The target was the Activator of Hsp90 ATPase homologue 1/2-like C-terminal domain-containing protein from Flavobacteriales: MKQLEFETEINAAPEKVWETMWSAENYGKWTPGHRYEGNWETASEMRFFDKDNNGMYNRVETHIPNRELKMKHLGWIMAGELDPQNWTDSEVTYFFEPTNSGTLLKIEINALDEFVDFYHGYIPKILANIKELAEN

The starting binder was a nanobody, numbered sequentially along its chain: QLQLQESGPGLVKPSETLSLTCTVSGGSLDSIPYLWSWIRQPPGKGLEWIGHIFLGTTRKYNPSLKNRVTISVDTSKNQFSLKLSSVTAADTAVYYCAREYVRTGKIDSRGQGTLVTVSS

The two are predicted to dock like this:
Amino acid sequence: MKQLEFETEINAAPEKVWETMWSAENYGKWTPGHRYEGNWETASEMRFFDKDNNGMYNRVETHIPNRELKMKHLGWIMAGELDPQNWTDSEVTYFFEPTNSGTLLKIEINALDEFVDFYHGYIPKILANIKELAEN
Amino acid sequence: QLQLQESGPGLVKPSETLSLTCTVSGGSLDSIPYLWSWIRQPPGKGLEWIGHIFLGTTRKYNPSLKNRVTISVDTSKNQFSLKLSSVTAADTAVYYCAREYVRTGKIDSRGQGTLVTVSS
């Protein structure tokens, strides 16, 4: 397990950044071809799919609208079917901190070792996409 | 439907680099939960795993080959490639690209294979 941290300054209010990331209308704009199912309620499951119906499903641990989202990774989705894993500490947390000019968006990941290189390549790209969409 | 197709030169000179490309259609190379692998079968022998790539970034190689193997990805073309340097006649084989299920290593799909002969 590795603790990873990423952040970006966004010239938009936390409410706008949150809506840009998590509304059903906008989710696929910063993650092209991806979609989700679920209602974001604490203790509920969220399912995240790529174009091939593969992906991951997570439990929502913390949901504070416009401020914080924390999810624990539970397992794979393989062609639409859930495949539970025995991961105990794999999780992601999104923080939306108000600033004088907008939002400091932070992503903290407690990552499985085999995902570390992926996150280092992936997360900066999605942060750039989110920033572009939220500011325009 | 997922399809994998190997391409590359069928004849390689000793000491040069073997280079193959796998073109994937009907699926995405960065799709969780799959591994994208190269395997080979030398004449009259069993299958030998060469290596794989996970999520377009994380690579593992057969320890007996690792000093000579590079696996790379071109996501814009949905292709992944094999380079095997300093080849000898022992590297003559049918080469396959494959998709494996990450949890079990079970091959889900495989290309038809391409013969690569190492000969002067």

All structures and effects on binding were computed with a model, and none was measured.

## Mutant 1: Leu35→Tyr

Leu35→Tyr, in the binder's CDR1 loop, was flagged as probably binding more tightly than the starting design. The start had no reliable pose to compare with, but the new tyrosine hydrogen-bonded to target Glu114. Its hydroxyl offered the carboxylate a partner that leucine could not, which may have helped settle the binder. This mutant became the incumbent, the design on which further mutations were made.

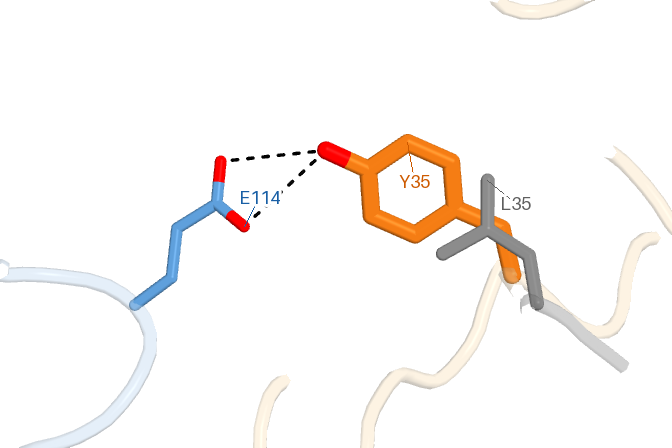
Leu35→Tyr beside target Glu114, with the old side chain gray, the new one orange and the target blue. Only one of the repeated predictions is pictured each time, with dashes for its possible hydrogen bonds; the text follows the consensus of the predictions, so the two can differ.

## Mutant 2: Thr57→Ile

The binder was changed by Thr57→Ile in CDR2, and the predicted result was impaired binding. Threonine had rested against target Asp117 and Phe118 and hydrogen-bonded to the Phe118 backbone. The mutant could not be placed reliably. Isoleucine has no hydroxyl, so losing that bond may have mattered in the loop as it then stood. The incumbent stayed.

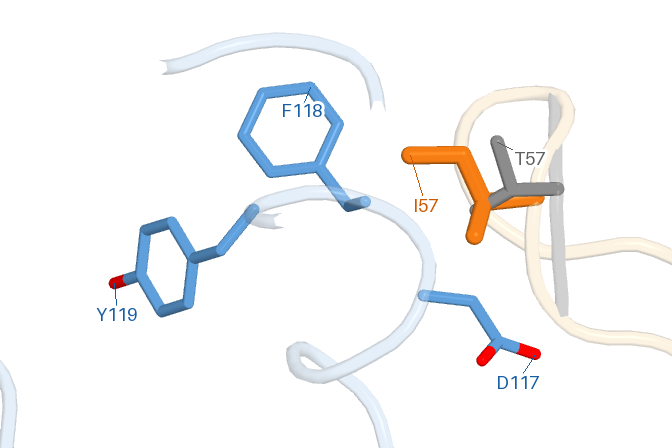
Thr57→Ile laid onto the earlier pose, near target Asp117, Phe118 and Tyr119.

## Mutant 3: Ile32→Ser, Pro33→Val, Thr58→Asn

Under Ile32→Ser and Pro33→Val in CDR1 and Thr58→Asn in CDR2, predicted binding was far worse. Ile32 had lain against target Gly55, Met56 and Trp76, and Pro33 against target Asn54, Trp76 and Met78, while Thr58 hydrogen-bonded to the target's Glu114 backbone. No dependable pose remained. A small, polar serine may have covered the largely nonpolar patch poorly, though any of the mutations could have contributed. None was kept.

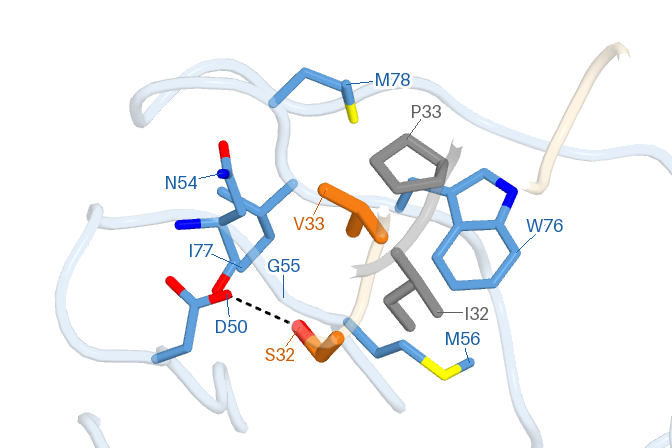
Pro33→Val and Ile32→Ser at the target patch around Gly55, Met56, Trp76 and Met78.

## Mutant 4: Gly27→Asn, Ser31→His, Phe54→Tyr

Against the incumbent, the mutant with Gly27→Asn, Ser31→His and Phe54→Tyr lost heavily on predicted affinity and was dropped. In CDR1, Gly27 had grazed target Asp52, and Ser31 had hydrogen-bonded to target Asp50 and Asn54. In CDR2, Phe54 had leaned on target Glu114 and Phe115. Histidine might have been too bulky to reproduce serine's bonds, but the mutant's placement was too uncertain to tell.

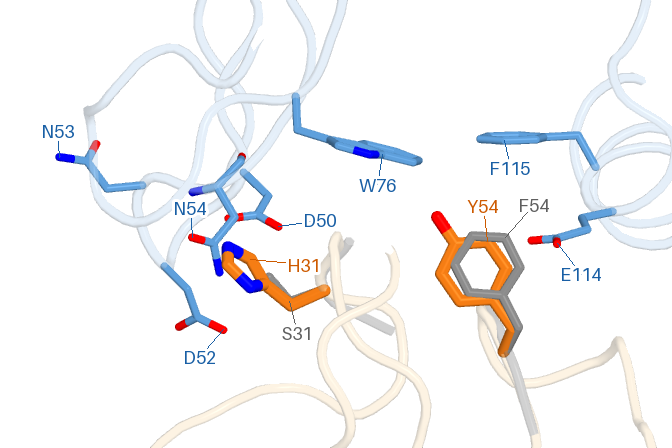
Phe54→Tyr and Ser31→His laid onto the earlier pose, near target Asp50, Asn54, Glu114 and Phe115.

## Mutant 5: Ser28→Arg, Phe54→Leu, Thr57→Asp

When the binder took on Ser28→Arg, Phe54→Leu and Thr57→Asp, the computed result was a large loss of binding. Ser28 in CDR1 had hydrogen-bonded to target Lys51 and Asp52, while binder Phe54 and Thr57 had covered the target's helical surface from Glu114 to Phe118. An aspartate near target Asp117 could have been repelled, although no trustworthy pose emerged to support this. The incumbent stood.

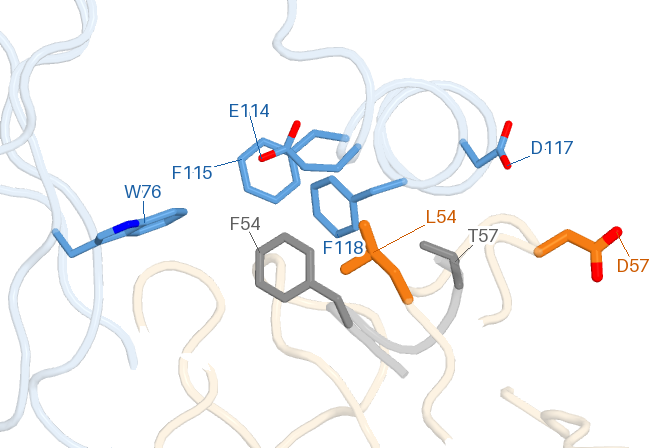
Phe54→Leu and Thr57→Asp with target Trp76, Glu114, Phe115, Asp117 and Phe118.

## Mutant 6: Gly27→Asp

The Gly27→Asp mutant showed greatly reduced binding in the model and was discarded. Glycine had only brushed target Asp52, yet replacing it left the binder without a settled pose. Repulsion between the aspartates was one plausible cause, and a need for glycine's backbone freedom in CDR1 was another. Even a position with little contact could be sensitive.

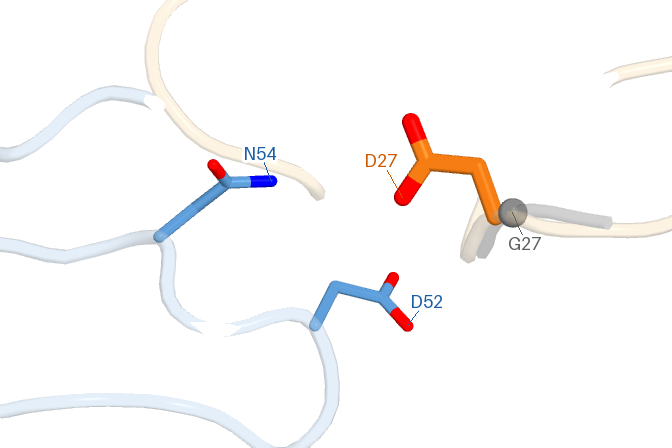
Gly27→Asp laid onto the earlier pose, near target Asp52 and Asn54.

## Mutant 7: Ile32→His, Thr57→His, Arg103→Asn

Ile32→His, Thr57→His and Arg103→Asn were together predicted to bind far more loosely than the incumbent, which was retained. Arg103 in CDR3 had formed a salt bridge with target Asp83 and touched target Gln85. With the contacts of Ile32 to target Trp76 and of Thr57 to target Phe118 also at stake, all three loops changed at once. The pose became uncertain, and no single cause could be assigned.

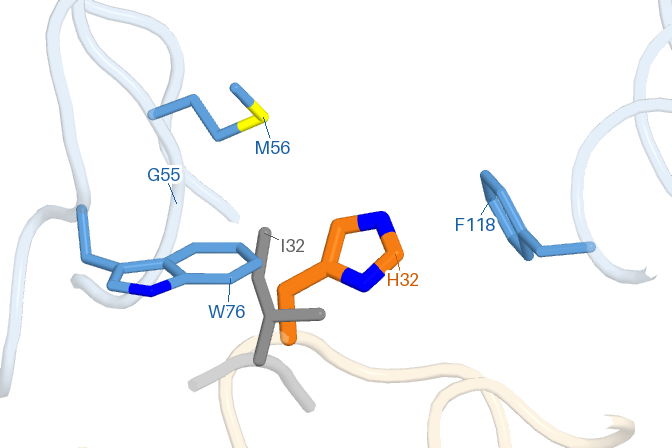
Ile32→His among target Gly55, Met56, Trp76 and Phe118.

## Mutant 8: Pro33→Phe, Leu55→Phe, Thr58→Tyr

The binder received Pro33→Phe, Leu55→Phe and Thr58→Tyr, and a severe impairment of modelled binding followed. Leu55 in CDR2 had nestled against target Phe115 and Phe118, with Pro33 on target Trp76 and Thr58 bonded to target Glu114. Each mutation put a large ring where a smaller residue already met the target, so crowding was plausible, though no reliable pose showed it. All were dropped.

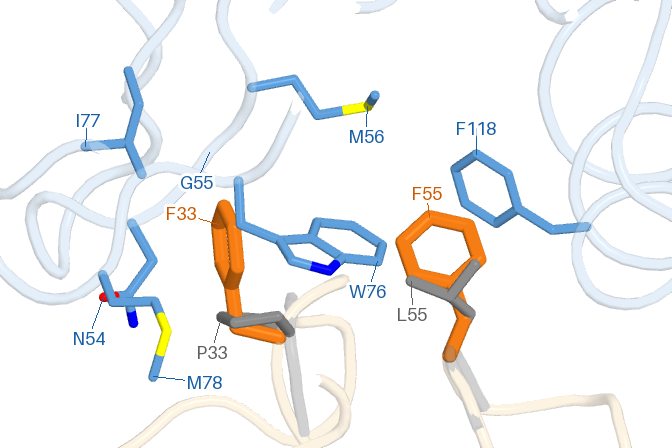
Pro33→Phe and Leu55→Phe laid onto the earlier pose, near target Asn54, Trp76, Met78 and Phe118.

## Mutant 9: Thr58→Ser

Under Thr58→Ser, computed binding was worse, and the incumbent stayed. Threonine's hydrogen bond to the target's Glu114 backbone gave way to glancing contact with target Glu114 and Asp117, and binder Thr57 lost its packing against Asp117. Since serine retains the hydroxyl, threonine's methyl group may have been orienting it in this version of the loop.

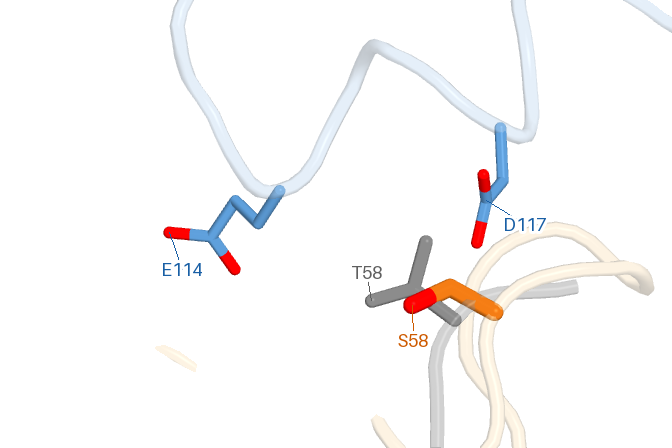
Thr58→Ser beside target Glu114 and Asp117.

## Mutant 10: Arg103→Ser

Against the incumbent, the Arg103→Ser mutant won on predicted affinity and took its place. Arginine's salt bridge to target Asp83 and its packing against target Asp83 and Gln85 were replaced by a hydrogen bond to Asp83. The contacts alone did not explain the gain. Perhaps serine engaged the carboxylate without the cost of immobilizing a long, flexible side chain.

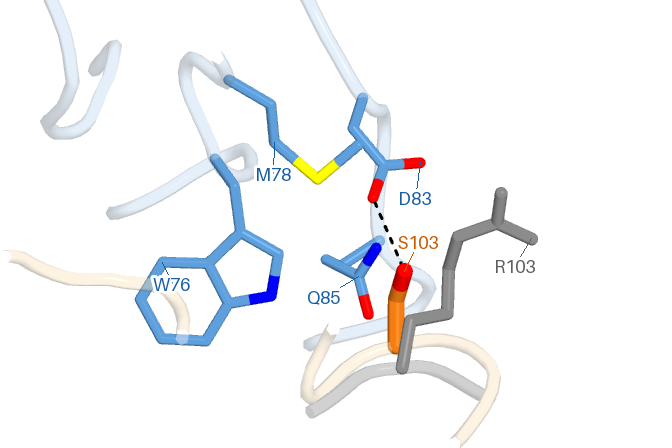
Arg103→Ser with target Trp76, Met78, Asp83 and Gln85.

## Mutant 11: Ser28→Arg, Tyr35→Val, Phe54→Gly

Once the binder took on Ser28→Arg, Tyr35→Val and Phe54→Gly, a large loss of binding was predicted. Valine could not supply Tyr35's hydrogen bond to target Glu114, glycine had no ring to set against target Phe115, and arginine put Ser28's bonds to target Lys51 and Asp52 at risk. Any of these might have explained the lack of a dependable pose. The mutant was set aside.

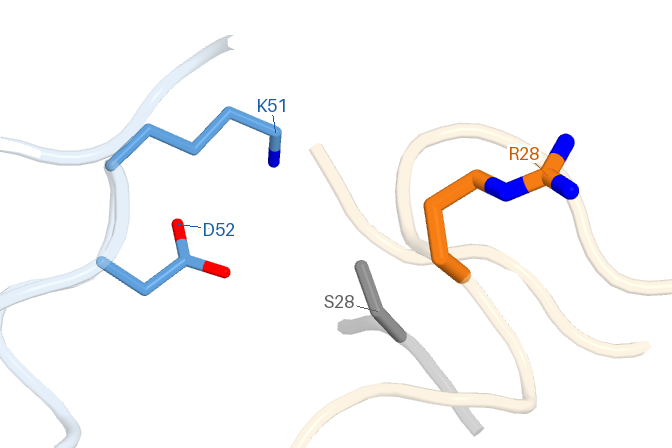
Ser28→Arg beside target Lys51 and Asp52.

## Mutant 12: Ser28→Arg, Leu55→Ile, Ser103→Thr

The mutant with Ser28→Arg, Leu55→Ile and Ser103→Thr showed much weaker predicted binding and was not kept. Ile55 still met target Phe115 and Phe118, and Thr103 kept the bond to target Asp83 while also packing against it. Arg28, however, found no lasting partner in place of target Lys51 and Asp52, and binder Ser31 lost its bonds to target Asp50 and Asn54. This suggested that arginine disturbed CDR1 despite the nearby acidic residues, although it was never tested alone.

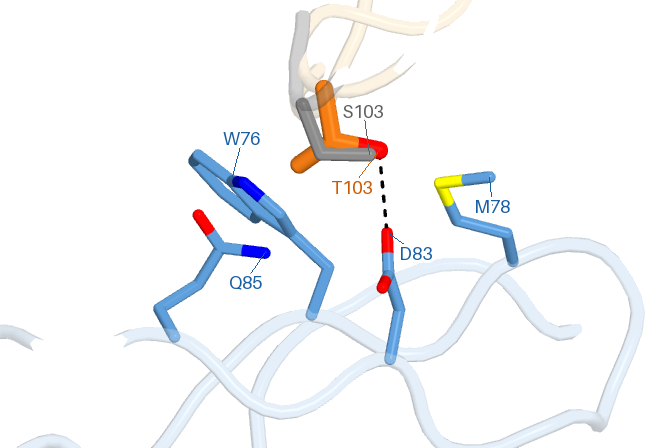
Ser103→Thr with target Trp76, Met78, Asp83 and Gln85.

## Mutant 13: Tyr34→Phe, Leu55→Gly, Thr57→Ile

Tyr34→Phe, Leu55→Gly and Thr57→Ile were together predicted to bind far more tightly, giving a new incumbent. In CDR1, Phe34 kept tyrosine's contact with target Asn54 and added target Met78. Gly55 gave up leucine's packing and merely skimmed target Phe118, while Ile57 left target Asp117 to lie against Phe118, Gly121 and Tyr122. Binder Ile32 shifted from target Phe115 to Phe118, binder Phe54 also reached Phe118, and binder Val102 met Phe115. Binder Tyr35 lost its hold on target Glu114.

Thr57→Ile alone had been unfavorable, so its setting evidently mattered. Removing leucine's bulk may have let CDR2 reseat and bring isoleucine onto a nonpolar stretch of helix, but the gain belonged to the combination.

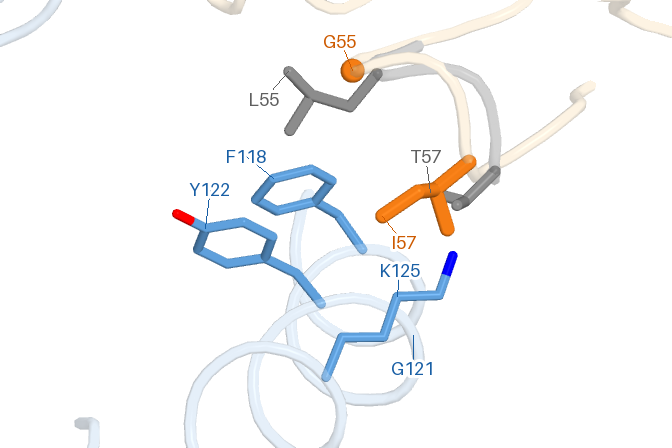
Thr57→Ile and Leu55→Gly near target Phe118, Gly121, Tyr122 and Lys125, with the earlier binder laid onto the mutant's pose.

## Mutant 14: Phe54→Tyr, Thr58→Ser, Gly105→Arg

The binder was changed by Phe54→Tyr, Thr58→Ser and Gly105→Arg, and modelled binding was enhanced, so all were carried forward. Tyr54 preserved the ring's contacts with target Phe115 and Phe118. Ser58 sat against target Asp117 and Phe118, which threonine had by then scarcely reached, while Arg105 in CDR3, like glycine, made no persistent contact. Binder Tyr35 regained its bond to target Glu114, and binder Ile32 left target Phe118. The reseated CDR2 may have suited serine better than the earlier loop had, but no mutation's share was isolated.

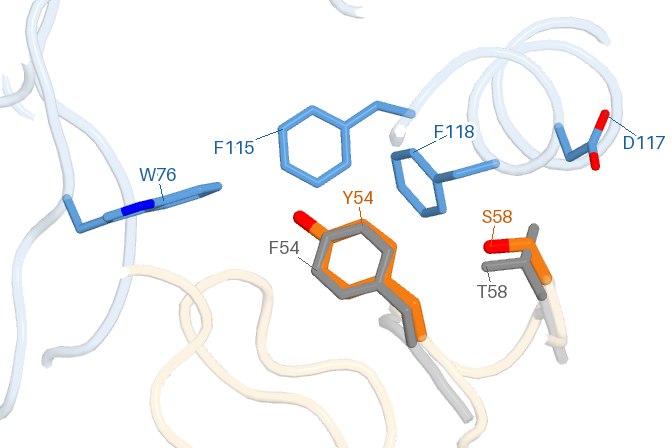
Phe54→Tyr and Thr58→Ser with target Trp76, Phe115, Asp117 and Phe118.

## Mutant 15: Ser58→Tyr

Under Ser58→Tyr, predicted binding was far worse, and serine was retained. Tyrosine touched target Asp117 and Phe118 just as serine had, so the contacts left the loss unexplained. Its ring may have been too large for a close fit.

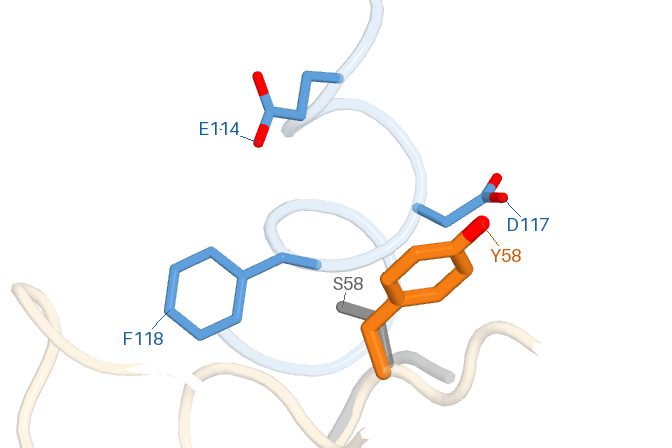
Ser58→Tyr beside target Glu114, Asp117 and Phe118.

## The design and its interface

Mutant 14 was the best overall, with a confidently modelled interface and far better predicted binding than the start. It carried Tyr34→Phe, Leu35→Tyr, Phe54→Tyr, Leu55→Gly, Thr57→Ile, Thr58→Ser, Arg103→Ser and Gly105→Arg.

Its sequence was: QLQLQESGPGLVKPSETLSLTCTVSGGSLDSIPFYWSWIRQPPGKGLEWIGHIYGGISRKYNPSLKNRVTISVDTSKNQFSLKLSSVTAADTAVYYCAREYVSTRKIDSRGQGTLVTVSS

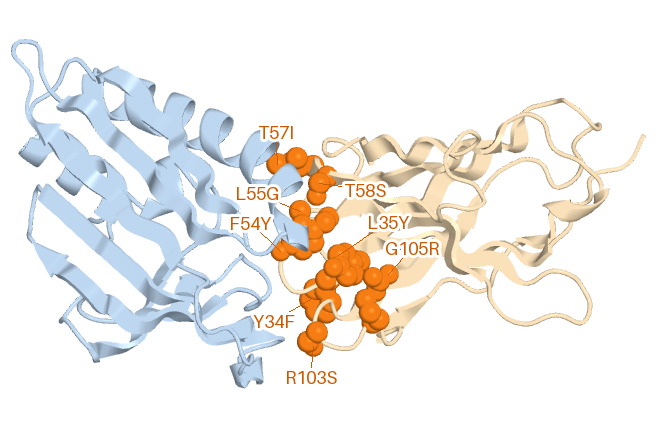
The whole final complex, with the target pale blue, the binder pale orange and side chains that differ from the start as orange spheres.

The predictions favored nonpolar packing on two target surfaces. Binder Ile32, Pro33, Phe34 and Tyr101 covered the patch formed by target Asn54, Gly55, Trp76 and Met78. On the target's helical surface around Phe115, Phe118 and Tyr122, the favored binder had an aromatic ring at 54, isoleucine at 57 accompanied by glycine at 55, and a small hydroxyl side chain at 58. Binder Val102 bridged the two surfaces.

They also favored hydroxyl groups facing the target's acids: binder Ser28 with Asp52, Ser31 with Asp50, Tyr35 with Glu114 and Ser103 with Asp83. They disfavored aspartate at binder position 27, tyrosine at 58 and, on evidence from combinations only, arginine at 28 and replacement of Ser31, Ile32 or Pro33. Binder Ile57 and Ser58 were disfavored when introduced alone, and favored only alongside other mutations in the remodelled CDR2.